Client: The target is a HicB-like antitoxin of toxin-antitoxin system domain-containing protein, from unclassified Candidatus Aminicenantes.
Target sequence: MMDDYRFSVVVRKNGCGWVAVCPEFEDCRVHGETYEDALANIREAIQIRIEDCLGDNEDIPQAETVNFTTLRLSFF
Starting antibody, heavy and light variable domains: VH: QVQLQETGGGLVQPGGSMKISCVTSGFKFENFTMSWVRQSPGKGLEWVAEIGNKDNRGTTYYAPSVKGRFTVSRDDSQNMVYLQMNNLRAEDTGIYYCAQTLKFIGAFKYWGQGTTVTVSS VL: DIVLTQTPLTLPVSPGQRATISCRASQSLASGPTNYLNWYQQKPGQPPKLLVHAASTLVSGVPARFSGSGSGTDFTLTIHPVEPEDFATYYCQQGRNYPYTFGGGTKLEIK

Here is the predicted structure of the unmutated complex.
Amino acid sequence: MMDDYRFSVVVRKNGCGWVAVCPEFEDCRVHGETYEDALANIREAIQIRIEDCLGDNEDIPQAETVNFTTLRLSFF
Amino acid sequence: QVQLQETGGGLVQPGGSMKISCVTSGFKFENFTMSWVRQSPGKGLEWVAEIGNKDNRGTTYYAPSVKGRFTVSRDDSQNMVYLQMNNLRAEDTGIYYCAQTLKFIGAFKYWGQGTTVTVSS
Amino acid sequence: DIVLTQTPLTLPVSPGQRATISCRASQSLASGPTNYLNWYQQKPGQPPKLLVHAASTLVSGVPARFSGSGSGTDFTLTIHPVEPEDFATYYCQQGRNYPYTFGGGTKLEIK
């Protein structure tokens, strides 16, 4: 099981903790006390989901191109 | 379609030996940890043994109740897993399932229909 | 060994109602954010079927009326609404430490 898979991970500070989300999987989000904890935790969550998908002999969801941007919108 | 089928069960005397087999298809067998799990009316579901995948070099683990008496093995070229059972006891009686194991969470995803082992005088 | 205690042993419910099945572990099943608690359904004459892994992750193809929750030592499986095909025995199982262990089962029965 030595294939390279690429996933996007969004890590955001949320209150006094950190949240990491992997959009390629449904409901794949974790918390951590630090940025590094959140990254380690999401890696573990992704590994579980990869094994589950491979167990069904299904394709691993991966994005072809991943771009990150922020938009500033003003509402009154 | 993922399929698992156990064979080789039957009646055996206490102290005897028996080897059961499981043939698999529909998934990349060499990449998966495999387990034997048994079920009996008196003890319910009981994990028996595990054998690791190719990357884990086939490392084995056993329940304390069978350690030293049972040996799990696999043949990746034939998609087979085996359980050699020696010095069998009445309490080893039950339905033996092989299962595809999700190692990262310790779950049993796909199970065969089971083969019955009866240890009786 | 980690002992898993399921309650109740038998749970009579009517179709359309909510069923809540509990599993308590003798020690924590958590490692970081992951809870190593899995749920299975078994009907007579069939092997167990995995419903939920990691306490709350539904296996593909399992109806959304099933949900798992809990952490550490206390876990629940909830079925809402109960359908006629859901009458079966449910088991929790821990994958945290060898030997892996199962709960004693909860039989969901028609009331």
């Amino acid at each position: 099981m030595m294939d390279d898979y690429r996933f996007s991970v969004v890590v955001r500070k949320n209150g006094c903790g950190w949240v990491a989300v992997c959009p390629e999987f449904e409901d794949c989000r974790v918390h951590g006390e630090t940025y590094e904890d959140a990254l380690a935790n999401i890696r573990e969550a992704i590994q579980i989901r990869i094994e589950d998908c491979l167990g069904d002999n299904e394709d691993i969801p991966q994005a072809e191109t991943v771009n990150f941007t922020t938009l500033r919108l003003s509402f009154f | 379609q993922v399929q698992l089928q156990e064979t080789g069960g039957g009646l055996v005397q206490p102290g005897g030996s028996m080897k059961i087999s499981c043939v698999t298809s529909g998934f990349k067998f060499e990449n998966f940890t495999m387990s034997w799990v048994r079920q009996s009316p008196g003890k319910g579901l009981e994990w028996v043994a595990e054998i690791g995948n190719k990357d884990n070099r086939g490392t084995t683990y056993y329940a304390p109740s069978v350690k030293g008496r049972f040996t799990v093995s696999r043949d990746d070229s034939q998609n087979m897993v085996y359980l050699q059972m020696n010095n069998l006891r009445a309490e080893d009686t039950g339905i033996y399932y092989c299962a595809q194991t999700l190692k990262f969470i310790g779950a049993f995803k796909y199970w065969g229909q089971g083969t019955t082992v009866t240890v009786s005088s | 060994d980690i002992v898993l205690t399921q309650t109740p042993l038998t749970l009579p419910v009517s179709p359309g109602q909510r069923a809540t099945i509990s599993c308590r572990a003798s020690q924590s099943l958590a490692s970081g954010p992951t809870n190593y608690l899995n749920w299975y359904q078994q009907k007579p004459g069939q092997p167990p079927k995995l419903l939920v892994h990691a306490a709350s992750t539904l296996v593909s193809g399992v109806p959304a009326r099933f949900s798992g929750s809990g952490s550490g030592t206390d876990f629940t499986l909830t079925i809402h609404p109960v359908e006629p095909e859901d009458f079966a025995t449910y088991y929790c199982q821990q994958g945290r430490n060898y030997p892996y262990t199962f709960g004693g089962g909860t039989k969901l029965e028609i009331k």
Every structure here is a computed model, and every gain, loss or tie in binding is a computed estimate, not a measurement.

Client: Counting straight along each chain, I'm planning to introduce Phe32Leu in the heavy chain. Phe32 sits in CDR-H1 and packs against Leu54 and Gly55 of the target. What happens to binding?

Consultant: Binding is predicted to decrease, and by a lot, so the starting design remains the parent. The model gives Leu32 no placement that can be trusted, so there are no new contacts to read. Leucine is greasy too, but it lacks the flat aromatic ring, and that loss is the likely reason.

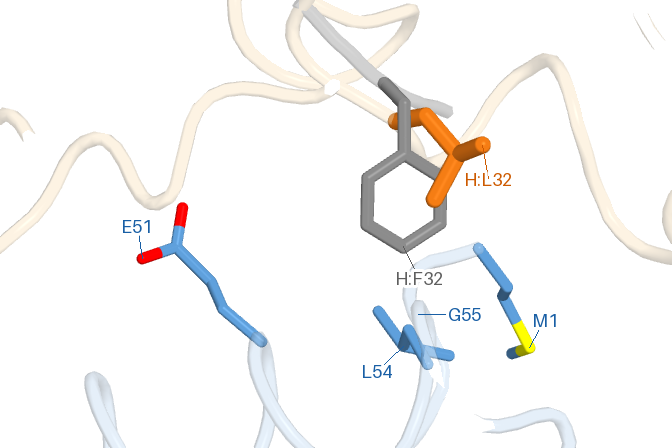
Heavy Phe32Leu near target Met1, Glu51, Leu54 and Gly55, with the old side chain in gray, the new one in orange and the target in blue. Only one of the repeated predictions is pictured each time, with dashes for its possible hydrogen bonds; the text goes by what most predictions agree on, which may be fewer bonds.

Client: Next is a light-chain pair, Pro33Ser/Val59Lys. Pro33, in CDR-L1, packs on the target's Asn41. Val59, in CDR-L2, has no lasting contact. Is this variant a stronger or weaker binder than the parent?

Consultant: Stronger, by prediction, and it becomes the new parent. Ser33 now rests on Val30 as well as Asn41 of the target, while Lys59 still shows no stable contact. Two contacts fade: heavy Gln100 packing on Gly55, and light Thr34 hydrogen bonding to Glu44. Lysine may help simply by bringing positive charge towards an acidic target surface, but the two replacements came together, so neither can claim the gain.

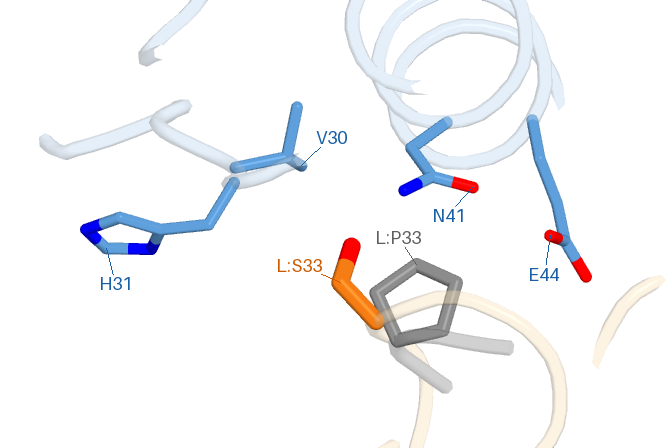
Light Pro33Ser near target Val30, His31, Asn41 and Glu44.

Client: On that parent, take heavy Ile105Thr. Ile105 is in CDR-H3 and packs on the target's Ile48. Summarise the binding consequence.

Consultant: Reduced binding is predicted, and the parent is unchanged. Thr105 still touches Ile48. Gln100 regains its packing on Gly55 and light Thr34 its hydrogen bond to Glu44, but heavy Leu102 loses Asp52 and light Ser33 loses Val30. The probable cause is polarity: threonine is a less greasy partner for an isoleucine.

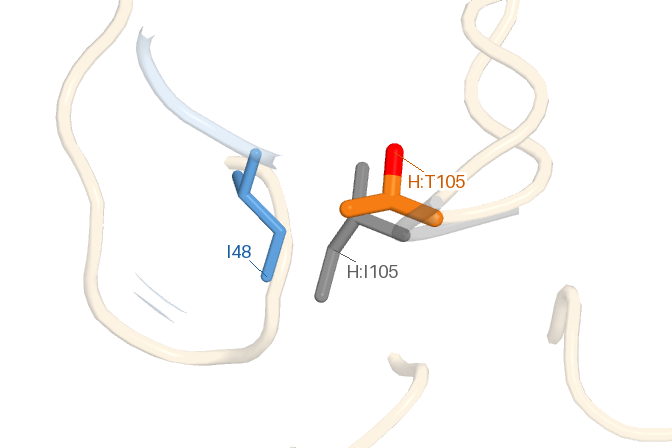
Heavy Ile105Thr beside target Ile48.

Client: Back to heavy Phe32, which still packs on Leu54 and Gly55. If Phe32Tyr were adopted, which keeps the ring and adds a hydroxyl, would it be worth keeping?

Consultant: No, predicted binding declines sharply, and the parent holds. As with leucine in the starting design, the model finds no reliable placement for the new side chain. The ring alone is evidently not enough; the likely problem is a polar hydroxyl at a spot that suits a purely greasy side chain.

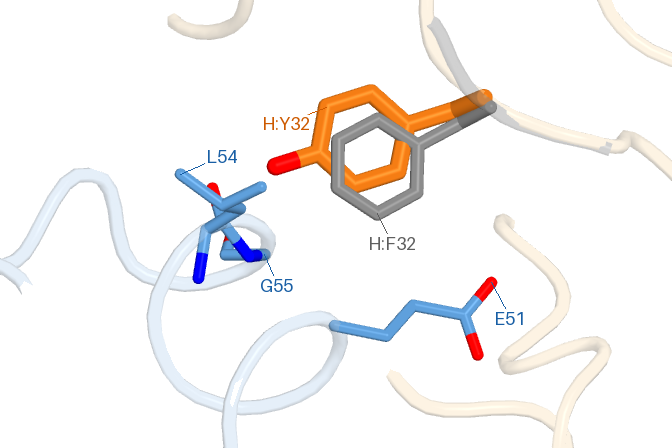
Heavy Phe32Tyr, laid onto the earlier design's pose, near target Glu51, Leu54 and Gly55.

Client: Now a heavy-chain pair, Phe32Leu/Lys109Asn. Phe32 has the contacts just described. Lys109, in CDR-H3, hydrogen bonds to the backbone of Asp52 and forms salt bridges with Asp52 and Asp56. Does this variant enhance binding to the target?

Consultant: No, it is predicted to reduce binding greatly, and the parent stands. Leu32 keeps Leu54 but not Gly55, and Asn109 keeps only a hydrogen bond to Asp52. The whole antibody shifts: the start of the heavy chain, Gln1 and Val2, picks up backbone hydrogen bonds with target residues 55 to 57, while Gly26, Gln100 and Leu102 each lose a contact. Leu32 had already done badly alone, so it is a likely contributor, but this pair can't say what Asn109 does.

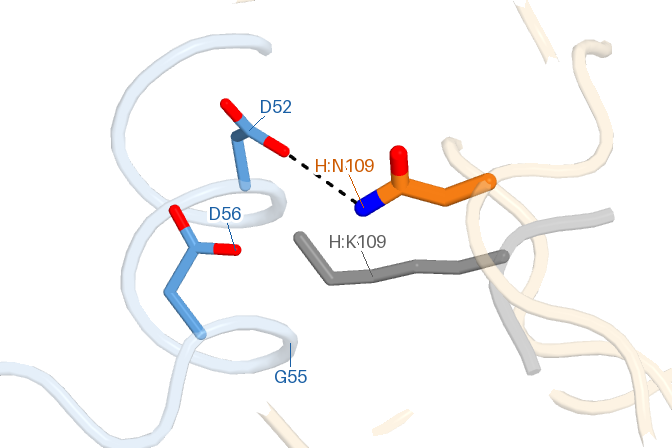
Heavy Lys109Asn near target Asp52, Gly55 and Asp56.

Client: Heavy Arg57Gly, then. Arg57 is in CDR-H2 and has no lasting contact with the target. Would ordering it give me a better binder than I have now?

Consultant: No, an equivalent one by prediction, so the parent is kept. Gly57 makes no lasting contact either. The position probably lies too far from the target for its side chain to matter much.

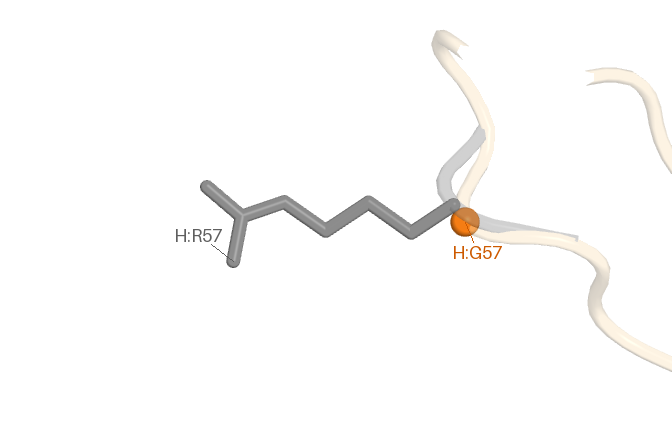
Heavy Arg57Gly, with no target residue close enough to be drawn.

Client: I'm planning to introduce light Tyr36Val. Tyr36, in CDR-L1, hydrogen bonds to the target's Glu44. What happens to binding?

Consultant: Binding is expected to decrease, so the parent keeps its tyrosine. Val36 has no stable contact. Heavy Gln100 gains packing on Gly55, but light Ser33 lets go of Val30. The likely reason is plain: valine's side chain cannot hydrogen bond, so Glu44 loses a partner.

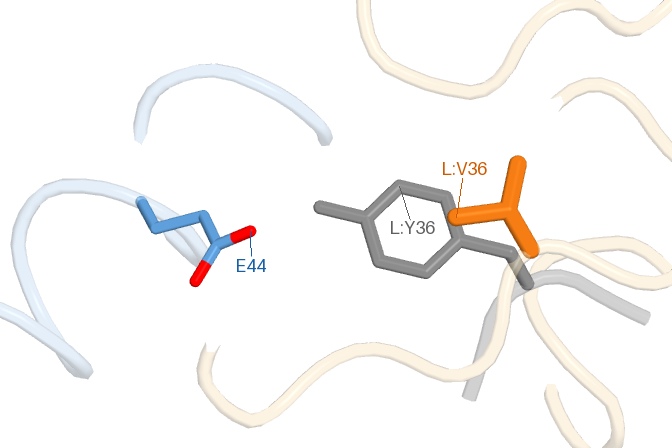
Light Tyr36Val near target Glu44.

Client: Next, heavy Asp55Phe with light Ser33Arg. Asp55, in CDR-H2, only grazes the target's Met1, and Ser33 packs on Val30 and Asn41. Is this variant stronger or weaker than the parent?

Consultant: Much weaker, according to the prediction, and the parent carries on. Oddly, the contacts look richer: Phe55 packs on Met1, while Arg33 packs on His31 and Asn41 and hydrogen bonds to the backbone of His31. They don't explain the drop, and the pair doesn't show which replacement is to blame.

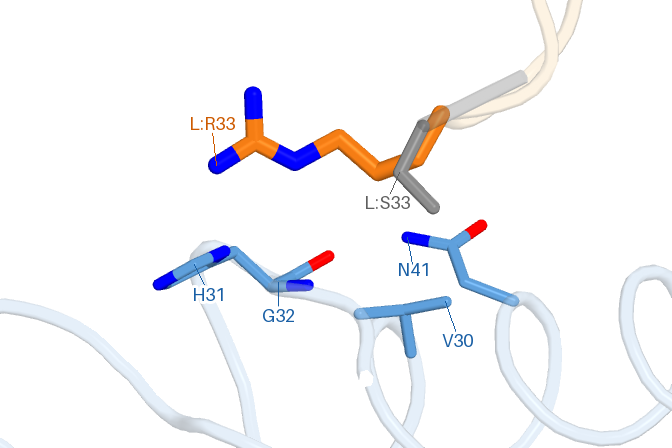
Light Ser33Arg near target Val30, His31, Gly32 and Asn41.

Client: Heavy Phe32Leu has been tried alone only in the starting design. Summarise its binding consequence in the present parent, where Phe32 still packs on Leu54 and Gly55.

Consultant: Strongly reduced binding is predicted here too, and the parent keeps Phe32. This time Leu32 can be placed, but it has only slight contact with Leu54 and Gly55. Heavy Asp55 gains packing on Met2; heavy Gln100 loses its hydrogen bond to the backbone of Gly55, and light His53 loses its hold on Asp52. Leucine's smaller, ringless side chain probably fills the site poorly.

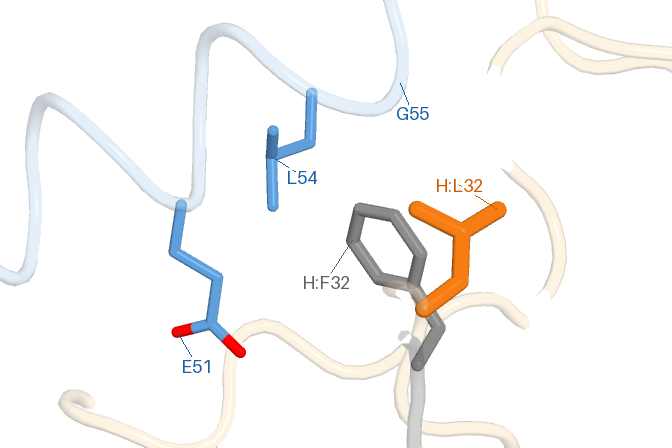
Heavy Phe32Leu in the newer parent, near target Glu51, Leu54 and Gly55.

Client: Take the heavy pair Asn31Leu/Phe104Trp. Asn31, in CDR-H1, barely meets Met1. Phe104, in CDR-H3, packs on Gln47, Ile48 and Glu51, and its backbone hydrogen bonds to Glu51. If adopted, is it worth keeping?

Consultant: Not especially; predicted binding hardly changes, and the parent stays. Leu31 has no lasting contact, while Trp104 reproduces every contact Phe104 made. Tryptophan is also large and aromatic, which probably explains why it fits in.

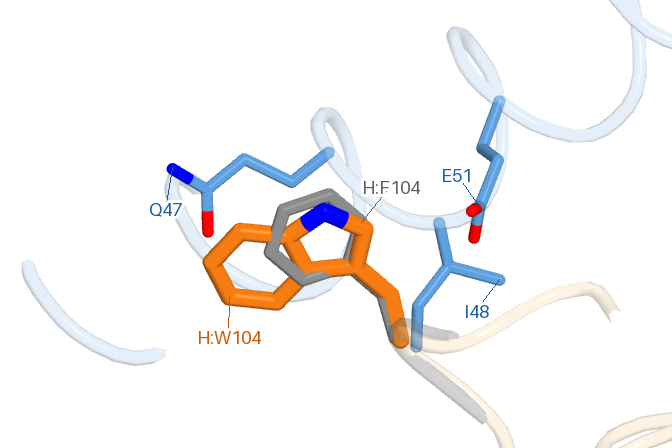
Heavy Phe104Trp near target Gln47, Ile48 and Glu51.

Client: Now heavy Phe27Tyr with light Ser33Leu. Phe27, in CDR-H1, lightly touches Gly55 and Asn57, and Ser33 packs on Val30 and Asn41. Does this variant enhance binding?

Consultant: No, a large loss is predicted, and the parent is retained. Tyr27 keeps only a faint touch on Asn57. Leu33 packs on Val30 and His31 but gives up Asn41. A greasy side chain may suit polar Asn41 less well than serine does, though the pair leaves open which replacement does the harm.

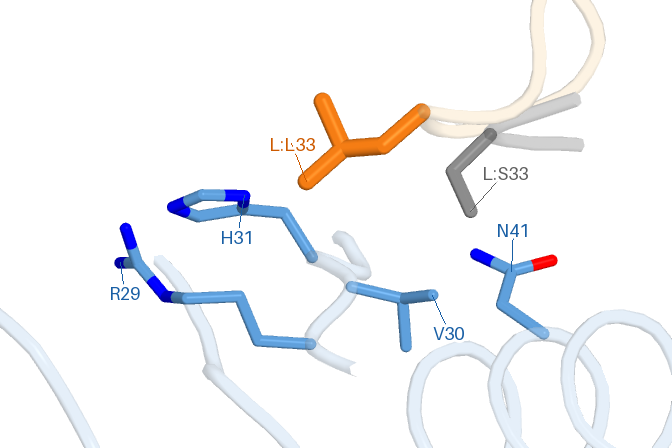
Light Ser33Leu near target Arg29, Val30, His31 and Asn41.

Client: Another CDR-H3 pair: heavy Lys103Gln/Ile105Leu. Lys103 hydrogen bonds to Glu51 through its backbone, and Ile105 packs on Ile48. Would ordering it give me a better binder?

Consultant: No, a far worse one by prediction, so the parent is untouched. Neither new side chain can be placed with any confidence. Both replacements look mild on paper, and the contacts offer no explanation, nor any way to divide the blame.

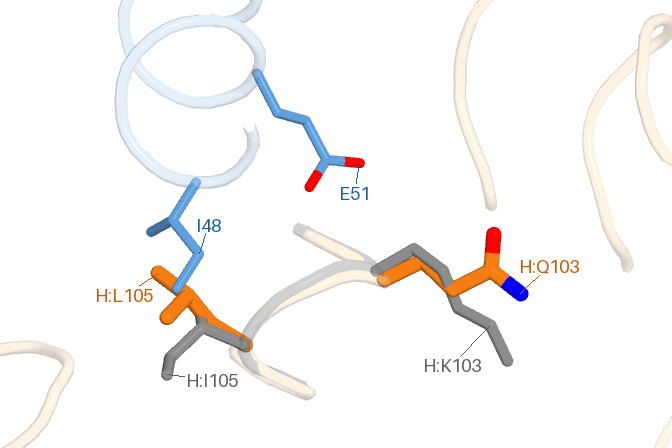
Heavy Lys103Gln/Ile105Leu, laid onto the earlier design's pose, near target Ile48 and Glu51.

Client: I'm planning to introduce heavy Phe27Asn with light Ser33Gln. The old residues are the same two as before: Phe27 lightly touching Gly55 and Asn57, Ser33 on Val30 and Asn41. What happens to binding?

Consultant: Binding is predicted to decrease, and the parent remains. Locally both gain: Asn27 hydrogen bonds to the backbone of Gly55, and Gln33 packs on Val30, His31 and Asn41 and hydrogen bonds to the backbone of His31. Elsewhere, heavy Gln100 loses its hydrogen bond to Gly55, and heavy Leu102 and light His53 lose their packing on Asp52. The new contacts may simply cost more than they bring.

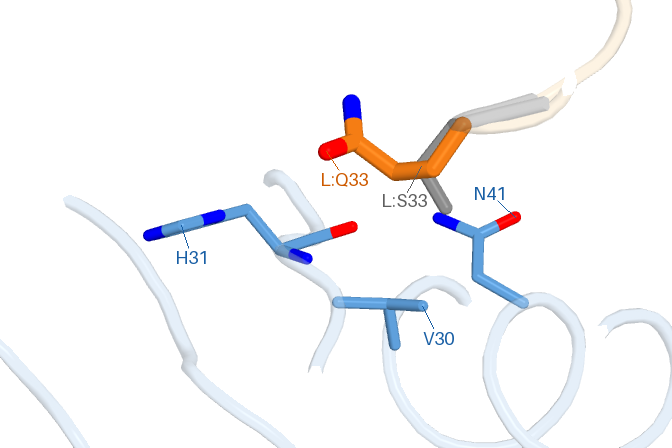
Light Ser33Gln near target Val30, His31 and Asn41.

Client: Then heavy Gly26Ser with light Thr34Tyr. Gly26, in CDR-H1, hydrogen bonds to Asn57 through its backbone; Thr34, in CDR-L1, brushes Glu44 and Ile48. Stronger or weaker than the parent?

Consultant: Weaker, the prediction says, and the parent is kept. Ser26 retains its backbone hydrogen bond, and Tyr34 packs on Glu44, Ala45 and Ile48. Heavy Asp55 also gains Met2. But Leu102 and light His53 lose Asp52, and Ile105 loses Ile48. The bulkier tyrosine may be displacing its neighbours, though the pair can't confirm that.

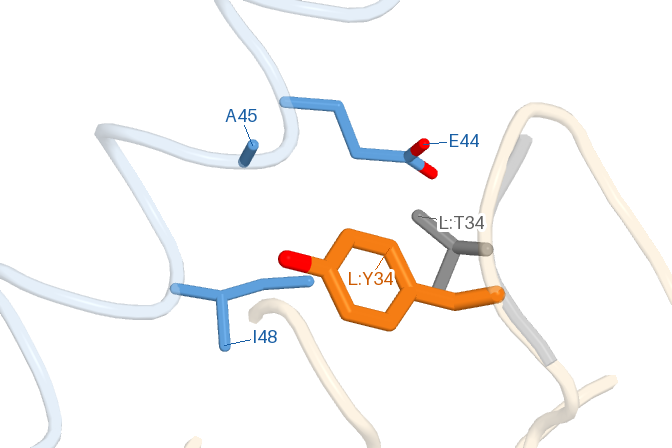
Light Thr34Tyr near target Glu44, Ala45 and Ile48.

Client: Heavy Lys109Asn by itself now, with Phe32 left alone. Lys109 has its hydrogen bond to the backbone of Asp52 and its salt bridges with Asp52 and Asp56. Summarise the binding consequence.

Consultant: Enhanced binding is predicted, and this variant becomes the new parent. Asn109 gives up the salt bridges and hydrogen bonds to Asp56. Gln100 now packs on Gly55, and heavy Tyr110 packs on Asp56. Losing a charge pair would not normally look helpful; perhaps the smaller asparagine leaves its neighbours room to settle.

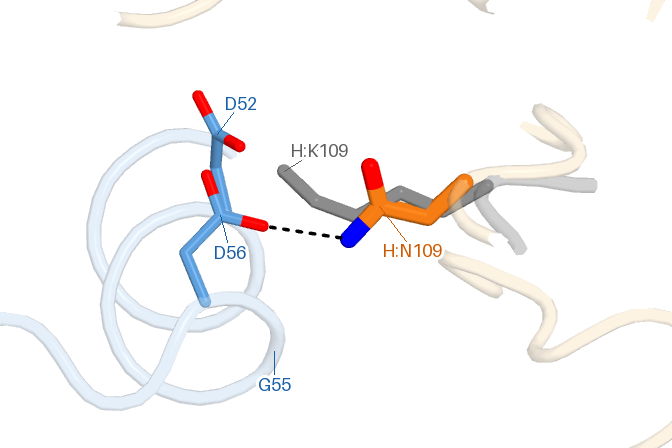
Heavy Lys109Asn on its own, near target Asp52, Gly55 and Asp56.

Client: On this new parent, heavy Asn31Lys. Asn31 now has no lasting contact. If adopted, would it be worth keeping?

Consultant: Not especially; predicted binding barely moves, so the parent stays. Lys31 finds no stable partner either, so its added charge probably has nothing close enough to act on.

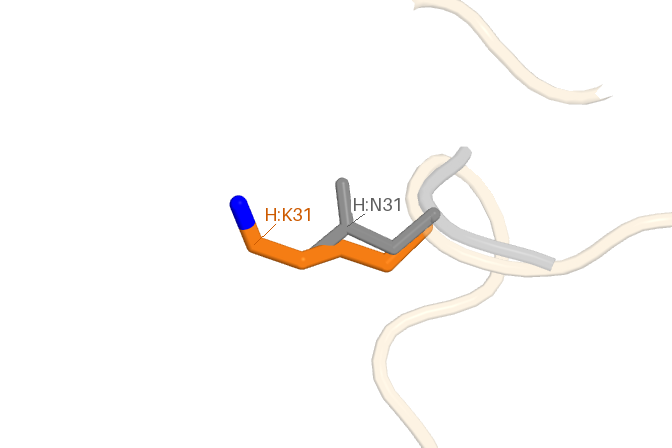
Heavy Asn31Lys, with no target residue close enough to be drawn.

Client: Which design stands as the best overall?

Consultant: The parent carrying light Pro33Ser/Val59Lys and heavy Lys109Asn. It is predicted to bind far better than the starting antibody, though its modelled interface earns only moderate confidence. In that model Lys59 does reach the target, forming salt bridges with Asp52 and Asp56.
Best design, heavy and light variable domains: VH: QVQLQETGGGLVQPGGSMKISCVTSGFKFENFTMSWVRQSPGKGLEWVAEIGNKDNRGTTYYAPSVKGRFTVSRDDSQNMVYLQMNNLRAEDTGIYYCAQTLKFIGAFNYWGQGTTVTVSS VL: DIVLTQTPLTLPVSPGQRATISCRASQSLASGSTNYLNWYQQKPGQPPKLLVHAASTLKSGVPARFSGSGSGTDFTLTIHPVEPEDFATYYCQQGRNYPYTFGGGTKLEIK

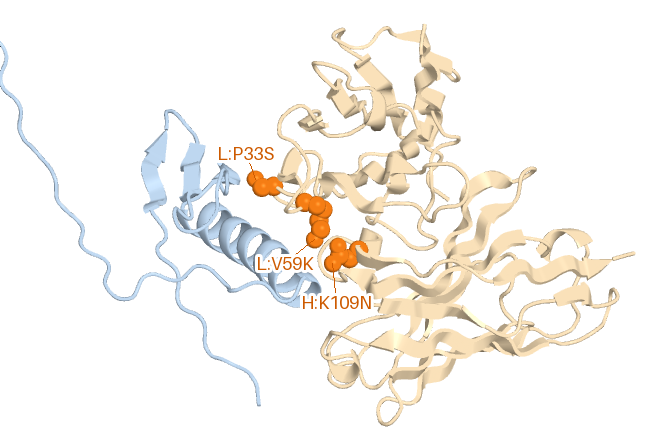
The whole complex, target in pale blue and antibody in pale orange, with the side chains that differ from the start as orange spheres.

Client: So what does this target want from a binder?

Consultant: The predictions favor a greasy, aromatic anchor at heavy 32, against Leu54 and Gly55. Keep phenylalanine there: leucine and tyrosine each fail badly on their own. CDR-H3 carries much of the rest. Position 104 wants a large aromatic, and tryptophan seems to serve as well as phenylalanine. Position 105 favors isoleucine against Ile48; threonine is worse, and leucine fails in a pair that leaves its own share unclear. At 109, asparagine is preferred to lysine, provided Phe32 is in place.

On the light chain, keep Tyr36 to hydrogen bond with Glu44. Position 33 seems to suit a small polar serine; arginine, leucine and glutamine all appear in losing variants, but always with a second replacement. Lys59 is a sensible match for the acidic Asp52 and Asp56, though its gain was never separated from that of Ser33.

Heavy 31 and 57 look free to vary, with little to win. Avoid judging a replacement by its new contacts alone: several variants gain them locally and are still predicted to bind worse.